Biochemist: How does a minibinder grip a helical surface where leucines, valines and phenylalanines sit beside charged glutamates and lysines? Our target is a protein kinase domain-containing protein from Pentapetalae.

Target sequence: MDTYSFGVVLIELVTGKEAVYKQDGEEVLLAEAVFSAMEGGNVEAKLGCLIEPNLQAKNKMEFALCIIKLSLACLLQEPESRPSMAEVVSSLLKIQLDVQRSEPFFWNGFV

Starting binder, 71 residues: PNFTKYKRFLIRKFKRMAELLADAVRRDPSITKDDAASIVSFTIEVVAGGLGNPDLLRVPKDNKDEVFSGV

Computed backbone of the complex, before any changes:
């Protein structure tokens, strides 16, 4: 099943980090870093440290957060808990529609 | 900031995204090529569009023309 692999790509795109990256000479699994950020307090601040800065503009941050939520579902350890690729595609199309409808003049070339 | 390195990173990940979606289309009749193409195109526009470089919104034509639906 390609759902996990797709979840990895989604989270890499939103964070600008490789699925396995080095920090202080150690390999870090990106998925584990994001799941850890979602635990405990200061979730918004922790995600602000992980999400690619270019995506933290107001008109793009909603997209980034929706993609992170979907990616975490794709990355669940239990394969039976993960969405199907059909459900992932449906979710992405809904996210696209919601974003396009909330900022129609931006996506049509207005800044 | 190394803009060229980030650009290459994005191209690799968009390629991988397109490959996984193409595989999903082949395996699941409920997933259409048009839906996959729409997802890839919109993701490129959101992720790369704010970088102010039209080349980031285009796939190189020499080896990716049919995988990306064209932005």
């Amino acid at each position: 099943m390609d759902t996990y692999s797709f979840g990895v790509v989604l989270i890499e795109l939103v964070t600008g980090k490789e699925a396995v990256y080095k920090q202080d000479g150690e390999e870090v699994l990106l998925a584990e870093a994001v799941f850890s950020a979602m635990e405990g307090g200061n979730v918004e601040a922790k995600l602000g440290c992980l999400i690619e800065p270019n995506l933290q503009a107001k008109n793009k941050m909603e997209f980034a957060l929706c993609i992170i939520k979907l990616s975490l579902a794709c990355l669940l350890q239990e394969p039976e808990s993960r969405p199907s690729m059909a459900e992932v595609v449906s979710s992405l199309l809904k996210i696209q529609l919601d974003v396009q409808r909330s900022e129609p003049f931006f996506w049509n070339g207005f800044v | 900031p190394n803009f060229t390195k980030y650009k290459r990173f994005l191209i690799r990940k968009f390629k991988r995204m397109a490959e996984l979606l193409a595989d999903a289309v082949r395996r699941d009749p409920s997933i259409t090529k048009d839906d996959a193409a729409s997802i890839v195109s919109f993701t490129i526009e959101v992720v790369a569009g704010g970088l102010g470089n039209p080349d980031l919104l285009r796939v190189p034509k020499d080896n990716k023309d049919e995988v990306f639906s064209g932005v």

Structural biologist: It has to cover the greasy patches without stranding charges, here mainly using its first two helices. All structures and outcomes are computed, and no experiment supports them.

Biochemist: Start with the binder's Arg16 to Ile and Glu45 to Arg, which touch the target's Val9 and Trp107 respectively.

Structural biologist: The prediction is level with the starting sequence, which remains our working design. Ile16 still meets Val9, suggesting that a hydrocarbon surface suffices there, while Arg45 only grazes Trp107.

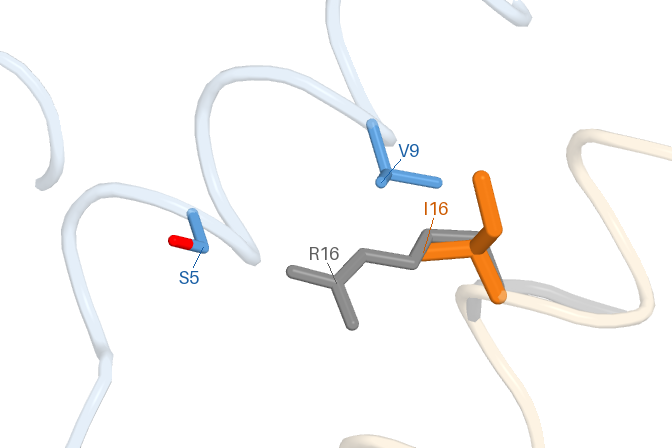
Arg16 to Ile near target Ser5 and Val9, with the old side chain gray, the new one orange and target residues blue. These views use one predicted model apiece and draw its polar contacts as dashes; the text counts only contacts that most of the models share.

Biochemist: What about Glu45 to Asn alone, beside the target's Trp107?

Structural biologist: Predicted binding is about the same. Asn45 rests against the target's Phe110 instead, apparently an even trade.

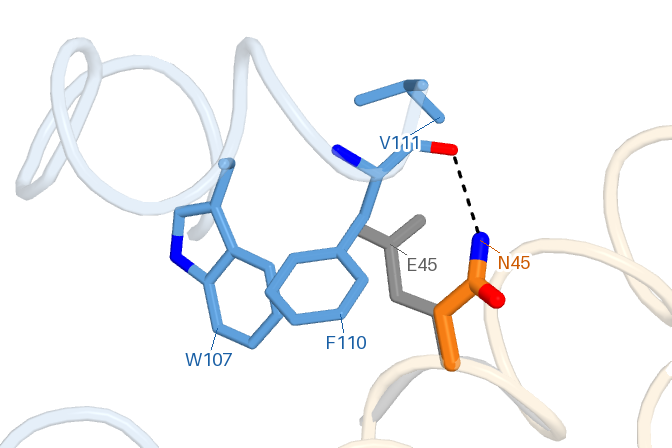
Glu45 to Asn with target Trp107, Phe110 and Val111.

Biochemist: And Phe42 to His with Gly50 to Asp? Phe42 lies against the target's Phe63, Gln96, Val99, Gln100 and Trp107, while Gly50 brushes its Lys60.

Structural biologist: The variant comes out even in the prediction. His42 retains only Phe63 and Gln96, but Asp50 forms a salt bridge with Lys60, which may offset the loss.

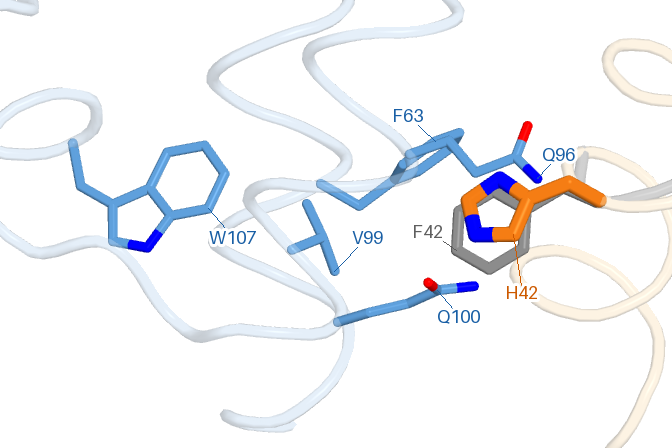
Phe42 to His with target Phe63, Gln96, Val99, Gln100 and Trp107.

Biochemist: Asn63, in the binder's third helix, has no lasting target contact. What does Asn63 to Asp do?

Structural biologist: The prediction hardly moves. Asp63 also stays clear, so the added charge has no evident partner.

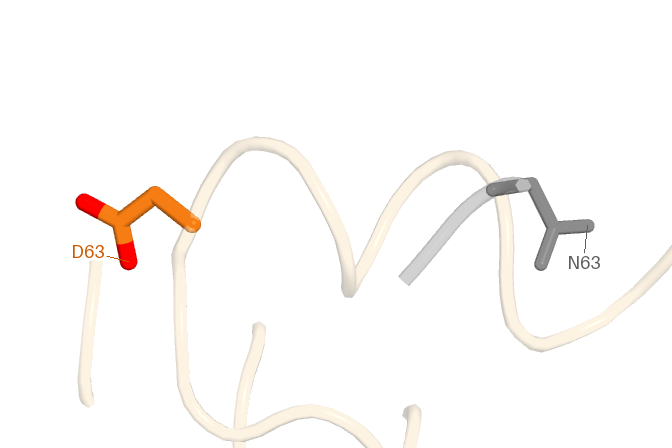
Asn63 to Asp, with the old binder overlaid on the new pose and no target residue near enough to draw.

Biochemist: Take Val46 to Met. The valine contacts the target's Lys60, Phe63 and Trp107, with a backbone hydrogen bond to Lys60.

Structural biologist: Modelled binding is essentially unchanged. Met46 keeps that bond and exchanges Trp107 for Val99, plausibly one hydrophobic contact standing in for another.

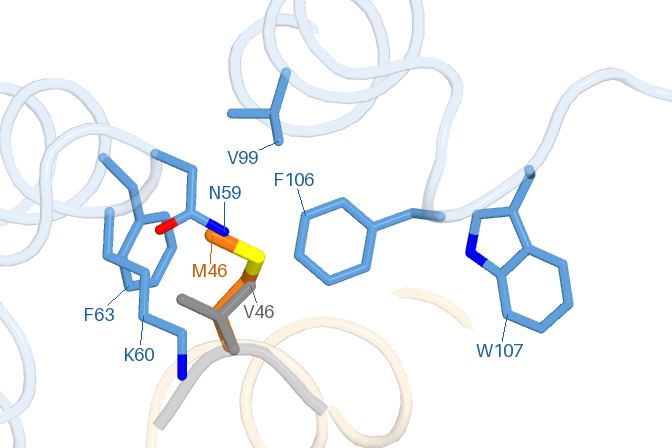
Val46 to Met with target Lys60, Phe63, Val99 and Trp107.

Biochemist: Suppose Val46 to Phe, in that same spot, comes with Ile39 to Val. Ile39 covers the target's Val89, Leu92 and Leu93.

Structural biologist: That is a tie in the prediction. Val39 keeps those partners, and Phe46 leaves Trp107 but reaches the target's Leu55, Ala64 and Ile67. Losses elsewhere, including binder Ser38's hydrogen bond to target Gln96, may cancel the gain.

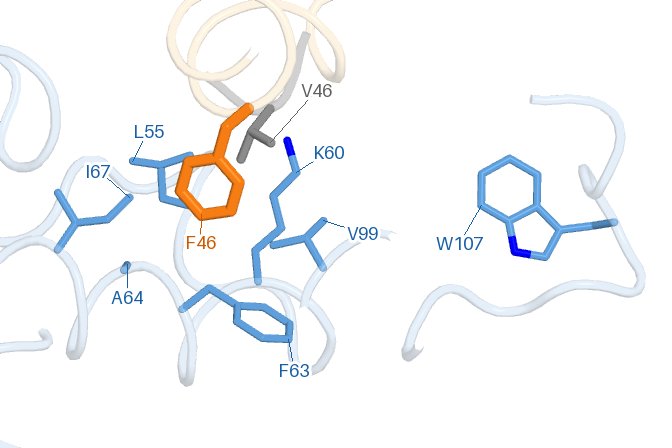
Val46 to Phe with target Leu55, Lys60, Phe63, Ala64, Ile67 and Trp107.

Biochemist: In the first helix, Lys13 lies along the target's Glu12 and Leu13 and forms salt bridges with Glu12 and Glu18. How does Lys13 to Phe fare?

Structural biologist: It is predicted to impair binding, so we keep lysine. The ring still touches Glu12 and Leu13, but both bridges vanish, as does binder Arg12's bridge to Glu18. Leaving those carboxylates without polar partners is the likely cost.

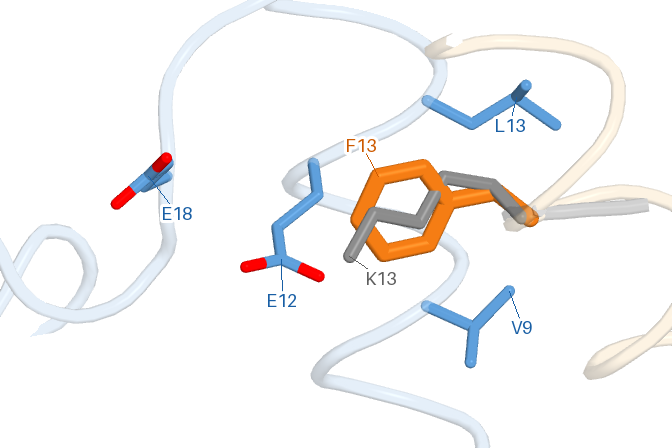
Lys13 to Phe with target Val9, Glu12, Leu13 and Glu18.

Biochemist: Then Lys13 to Arg at those glutamates, with Val46 to Glu beside the target's Lys60, Phe63 and Trp107?

Structural biologist: Together they leave predicted binding where it is. Arg13 bridges only to Glu12. Glu46 pairs with Lys60 but sits near the target's Glu103, so attraction and repulsion may balance.

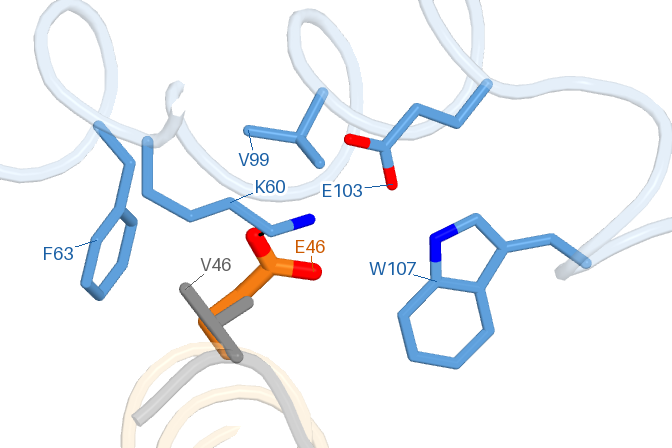
Val46 to Glu with target Lys60, Phe63, Glu103 and Trp107.

Biochemist: And Lys13 to His alone, where the lysine bridges both target glutamates?

Structural biologist: It holds level in the prediction. His13 makes no salt bridge, but hydrogen-bonds to Glu12 and touches target Val9. Comparing His and Arg with Phe, I infer that a polar link to Glu12 matters more than a full charge.

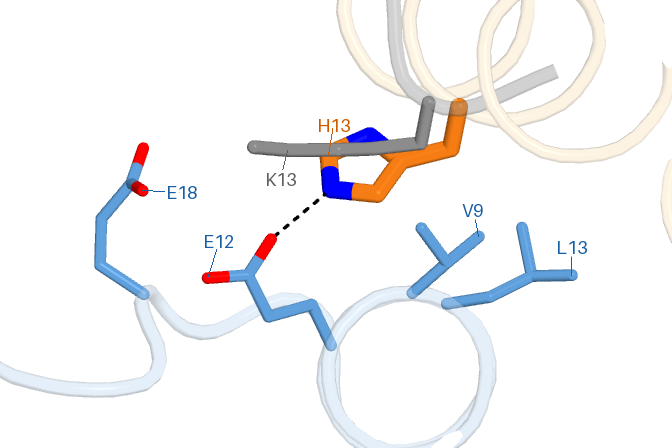
Lys13 to His with target Val9, Glu12, Leu13 and Glu18.

Biochemist: Consider Phe42 to Asn with Val47 to Ile. The ring spans the target's patch from Phe63 to Trp107, while Val47 skims its Leu13, Leu55 and Phe63.

Structural biologist: No clear change is predicted. Asn42 holds only Gln96, but the larger Ile47 settles against the residues valine skims, perhaps compensating.

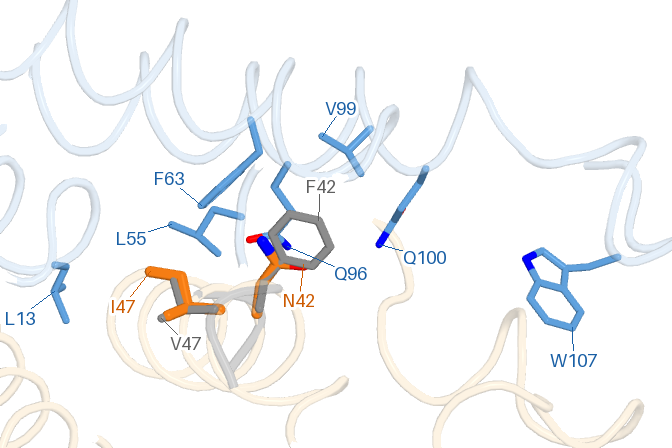
Phe42 to Asn and Val47 to Ile with target Leu13, Leu55, Phe63, Gln96 and Trp107.

Biochemist: What of Arg16 to Ile, against target Val9, plus Ala24 to Phe, against target Met85?

Structural biologist: The variant matches the working design in the prediction. Ile16 keeps Val9, and Phe24 adds the target's Asp2 and Phe6. There seems to be room for a ring, but little reward.

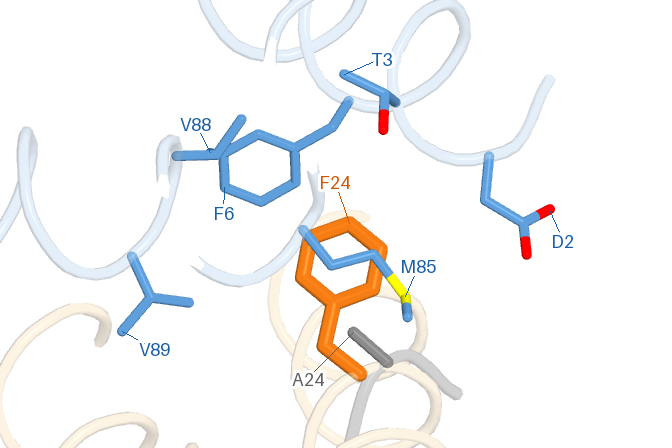
Ala24 to Phe with target Asp2, Phe6 and Met85.

Biochemist: Now Phe9 to Ile with Phe42 to Ser. Phe9 covers the target's Glu12, Gly16, Lys17 and Glu18, and Phe42 the patch around its Gln96.

Structural biologist: This pair comes out behind in the prediction and is dropped. Ile9 scarcely reaches Glu18, and Ser42 keeps only Gln96, with a hydrogen bond. Losing both broad aromatic surfaces probably hurts, though their shares cannot be separated.

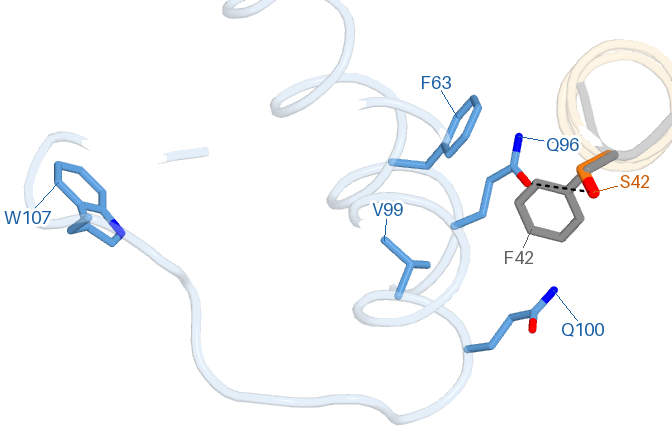
Phe42 to Ser with target Phe63, Gln96, Val99, Gln100 and Trp107.

Biochemist: How about Val46 to Ile and Val47 to Ile, where the first valine meets target Lys60, Phe63 and Trp107 and the second has only glancing contacts?

Structural biologist: Predicted binding stays put. Ile46 keeps Phe63, Trp107 and the backbone bond, while Ile47 fits against the target's Leu13, Leu55 and Phe63. Extra hydrocarbon alone seems insufficient here.

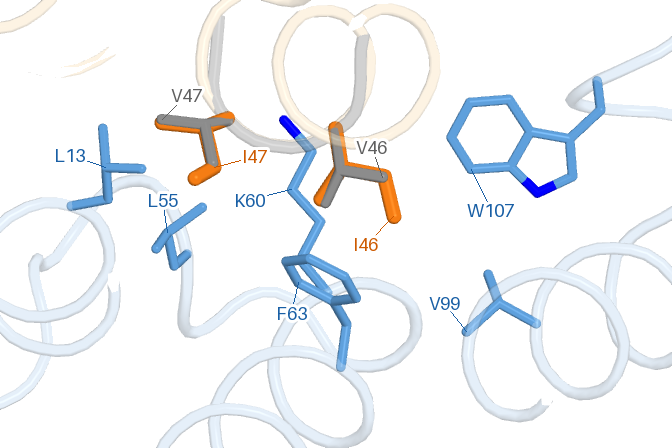
Val46 to Ile and Val47 to Ile with target Leu13, Leu55, Lys60, Phe63 and Trp107.

Biochemist: And Phe9 to Tyr, over the target's Glu12 and the loop beyond, with Gly49 to Glu, where glycine grazes target Lys60?

Structural biologist: The combination is predicted to impair binding, so neither stays. Tyr9 adds hydrogen bonds to the backbone of target Glu12 and Lys17, and Glu49 bridges to Lys60. However, binder Val46 loses its backbone bond to that lysine. That could contribute, but the contacts give no clear explanation.

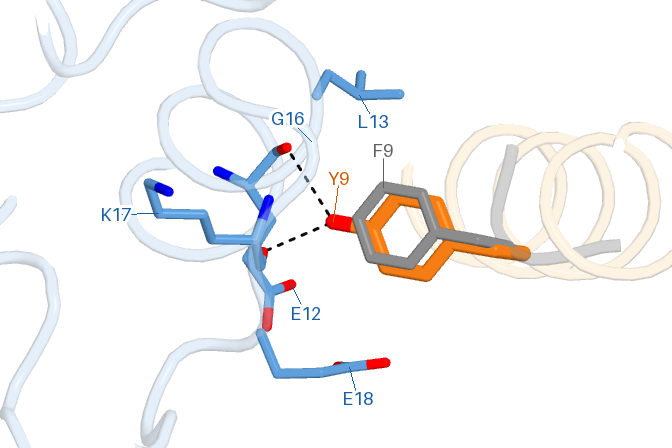
Phe9 to Tyr with target Glu12, Gly16, Lys17 and Glu18.

Biochemist: Leu20 sits on the target's Ser5 and Phe6, and Asp35 on its Leu93. What follows from Leu20 to Gln with Asp35 to Ser?

Structural biologist: A draw in the prediction. Gln20 touches target Met1 and Phe6 and hydrogen-bonds to Ser5's backbone, while Ser35 keeps Leu93. Both positions appear to accept neutral polar groups.

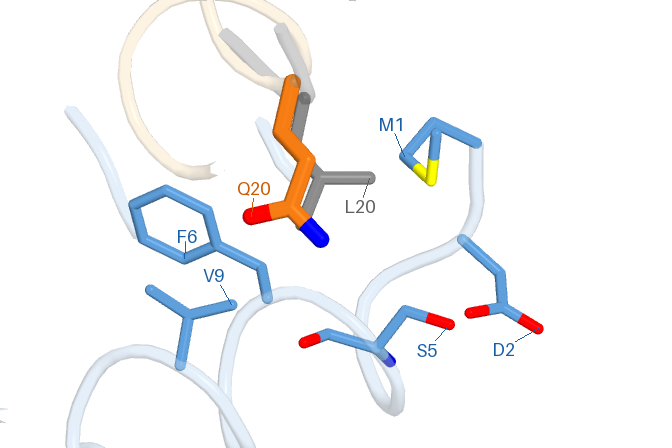
Leu20 to Gln with target Met1, Ser5 and Phe6.

Biochemist: What about Phe42 to Leu, in the target's Phe63 and Trp107 patch, with Gly50 to Arg, where glycine brushes target Lys60?

Structural biologist: The working design stays, because this variant comes out behind in the prediction. Leu42 loses the target's Val99 and Gln100, and Arg50 puts positive charge beside Lys60. Since variants with His42 or Asn42 hold level, I suspect repulsion, though neither replacement appears alone.

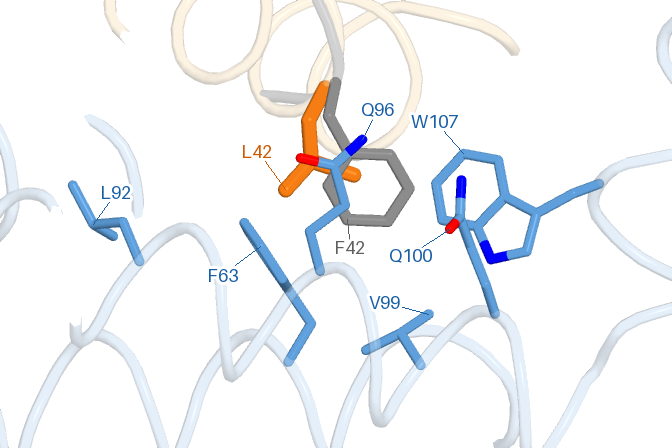
Phe42 to Leu with target Phe63, Gln96, Val99, Gln100 and Trp107.

Biochemist: Take Glu45 to Asn with Pro60 to Leu. Glu45 touches target Trp107, and Pro60, in the binder's third helix, has no steady contact.

Structural biologist: This variant comes out ahead in the prediction and becomes the working design. Asn45 now hydrogen-bonds to the backbone of target Trp107, Gly109 and Phe110. Binder Ser41 and Ile44 also engage Phe110, which Leu60 just brushes. As Asn45 alone is neutral, the gain seems to need Leu60, alone or in partnership. Removing proline may help the binder accommodate the target's tail.

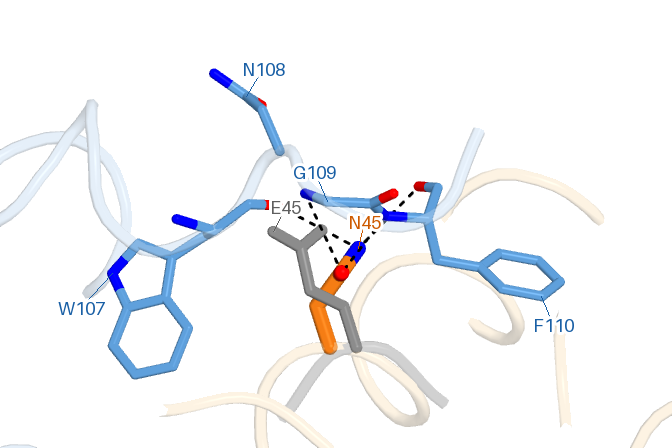
Glu45 to Asn with target Trp107, Asn108, Gly109 and Phe110.

Biochemist: On that background, Asp23 to Met and Ala24 to Tyr? Asp23 sits near the target's like-charged Asp2, and Ala24 touches its Met85.

Structural biologist: Binding is predicted to be similar, so neither carries forward. Met23 meets target Met1, while Tyr24 adds Met1, Phe6 and a hydrogen bond to Asp2's backbone. Contacts lost along the binder's second helix may offset these.

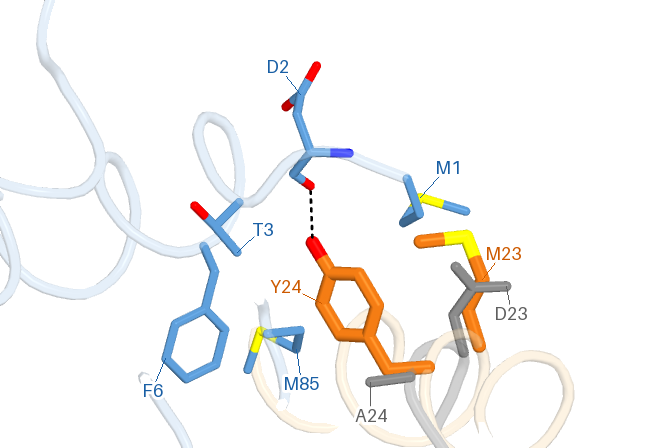
Asp23 to Met and Ala24 to Tyr with target Met1, Asp2, Phe6 and Met85.

Biochemist: And Val59 to Glu, at a third-helix position with no stable target contact?

Structural biologist: It is predicted to improve binding, and we keep it. Glu59 makes no steady contact either. Binder Thr43 gains target Phe63, while several contacts with the target's tail disappear. These shifts do not explain the gain, which may be indirect.

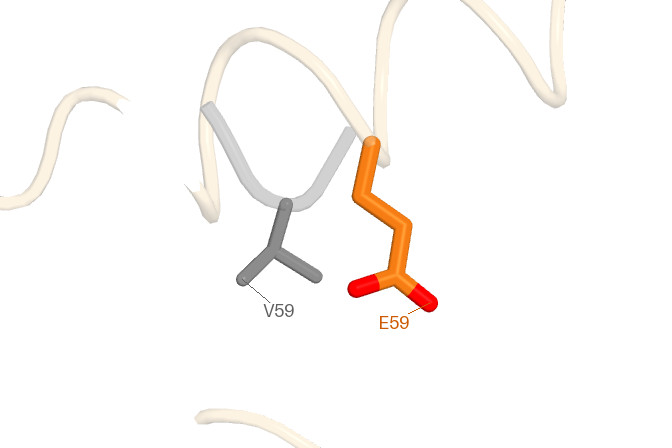
Val59 to Glu, with the old binder overlaid on the new pose and no target residue near enough to draw.

Biochemist: Which design is best overall?

Structural biologist: The one combining Glu45 to Asn, Pro60 to Leu and Val59 to Glu. It comes out far ahead of the start in the prediction, with a confidently modelled interface. Asn45 rests on target Phe110, and binder Lys61 hydrogen-bonds to target Val111's backbone.

Final sequence: PNFTKYKRFLIRKFKRMAELLADAVRRDPSITKDDAASIVSFTINVVAGGLGNPDLLRELKDNKDEVFSGV

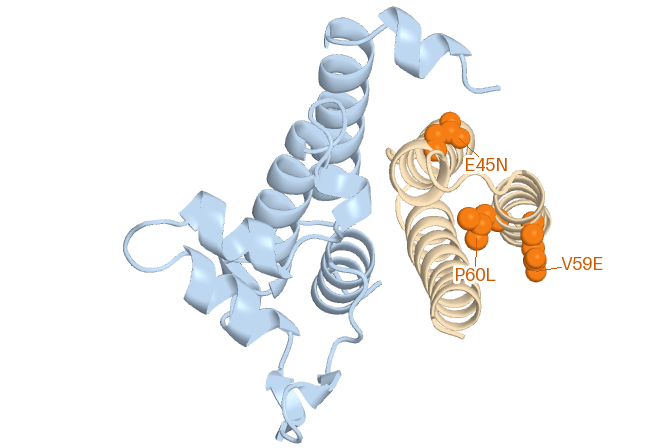
The final complex, with the target pale blue, the binder pale orange and side chains that differ from the start as orange spheres.

Biochemist: So what does this target want from a binder?

Structural biologist: The predictions favor a hydrophobic core: binder Met17 and Leu21 on target Phe6, Ile31 and Ile39 around target Val89, and Phe42 and Val46 against target Phe63 and Trp107. Position 46 tolerates varied side chains, and 42 can shrink in some combinations. Phe9 covers the target's loop, and position 13 needs a polar partner for target Glu12, such as Lys, Arg or His. The predictions also favor Asn45 together with Leu60, and Glu59 outside the interface.

They argue against Phe at 13 and against removing both aromatic rings at 9 and 42. More tentatively, avoid Tyr9 paired with Glu49, and positive charge beside target Lys60. Extra contacts alone often bring no predicted gain.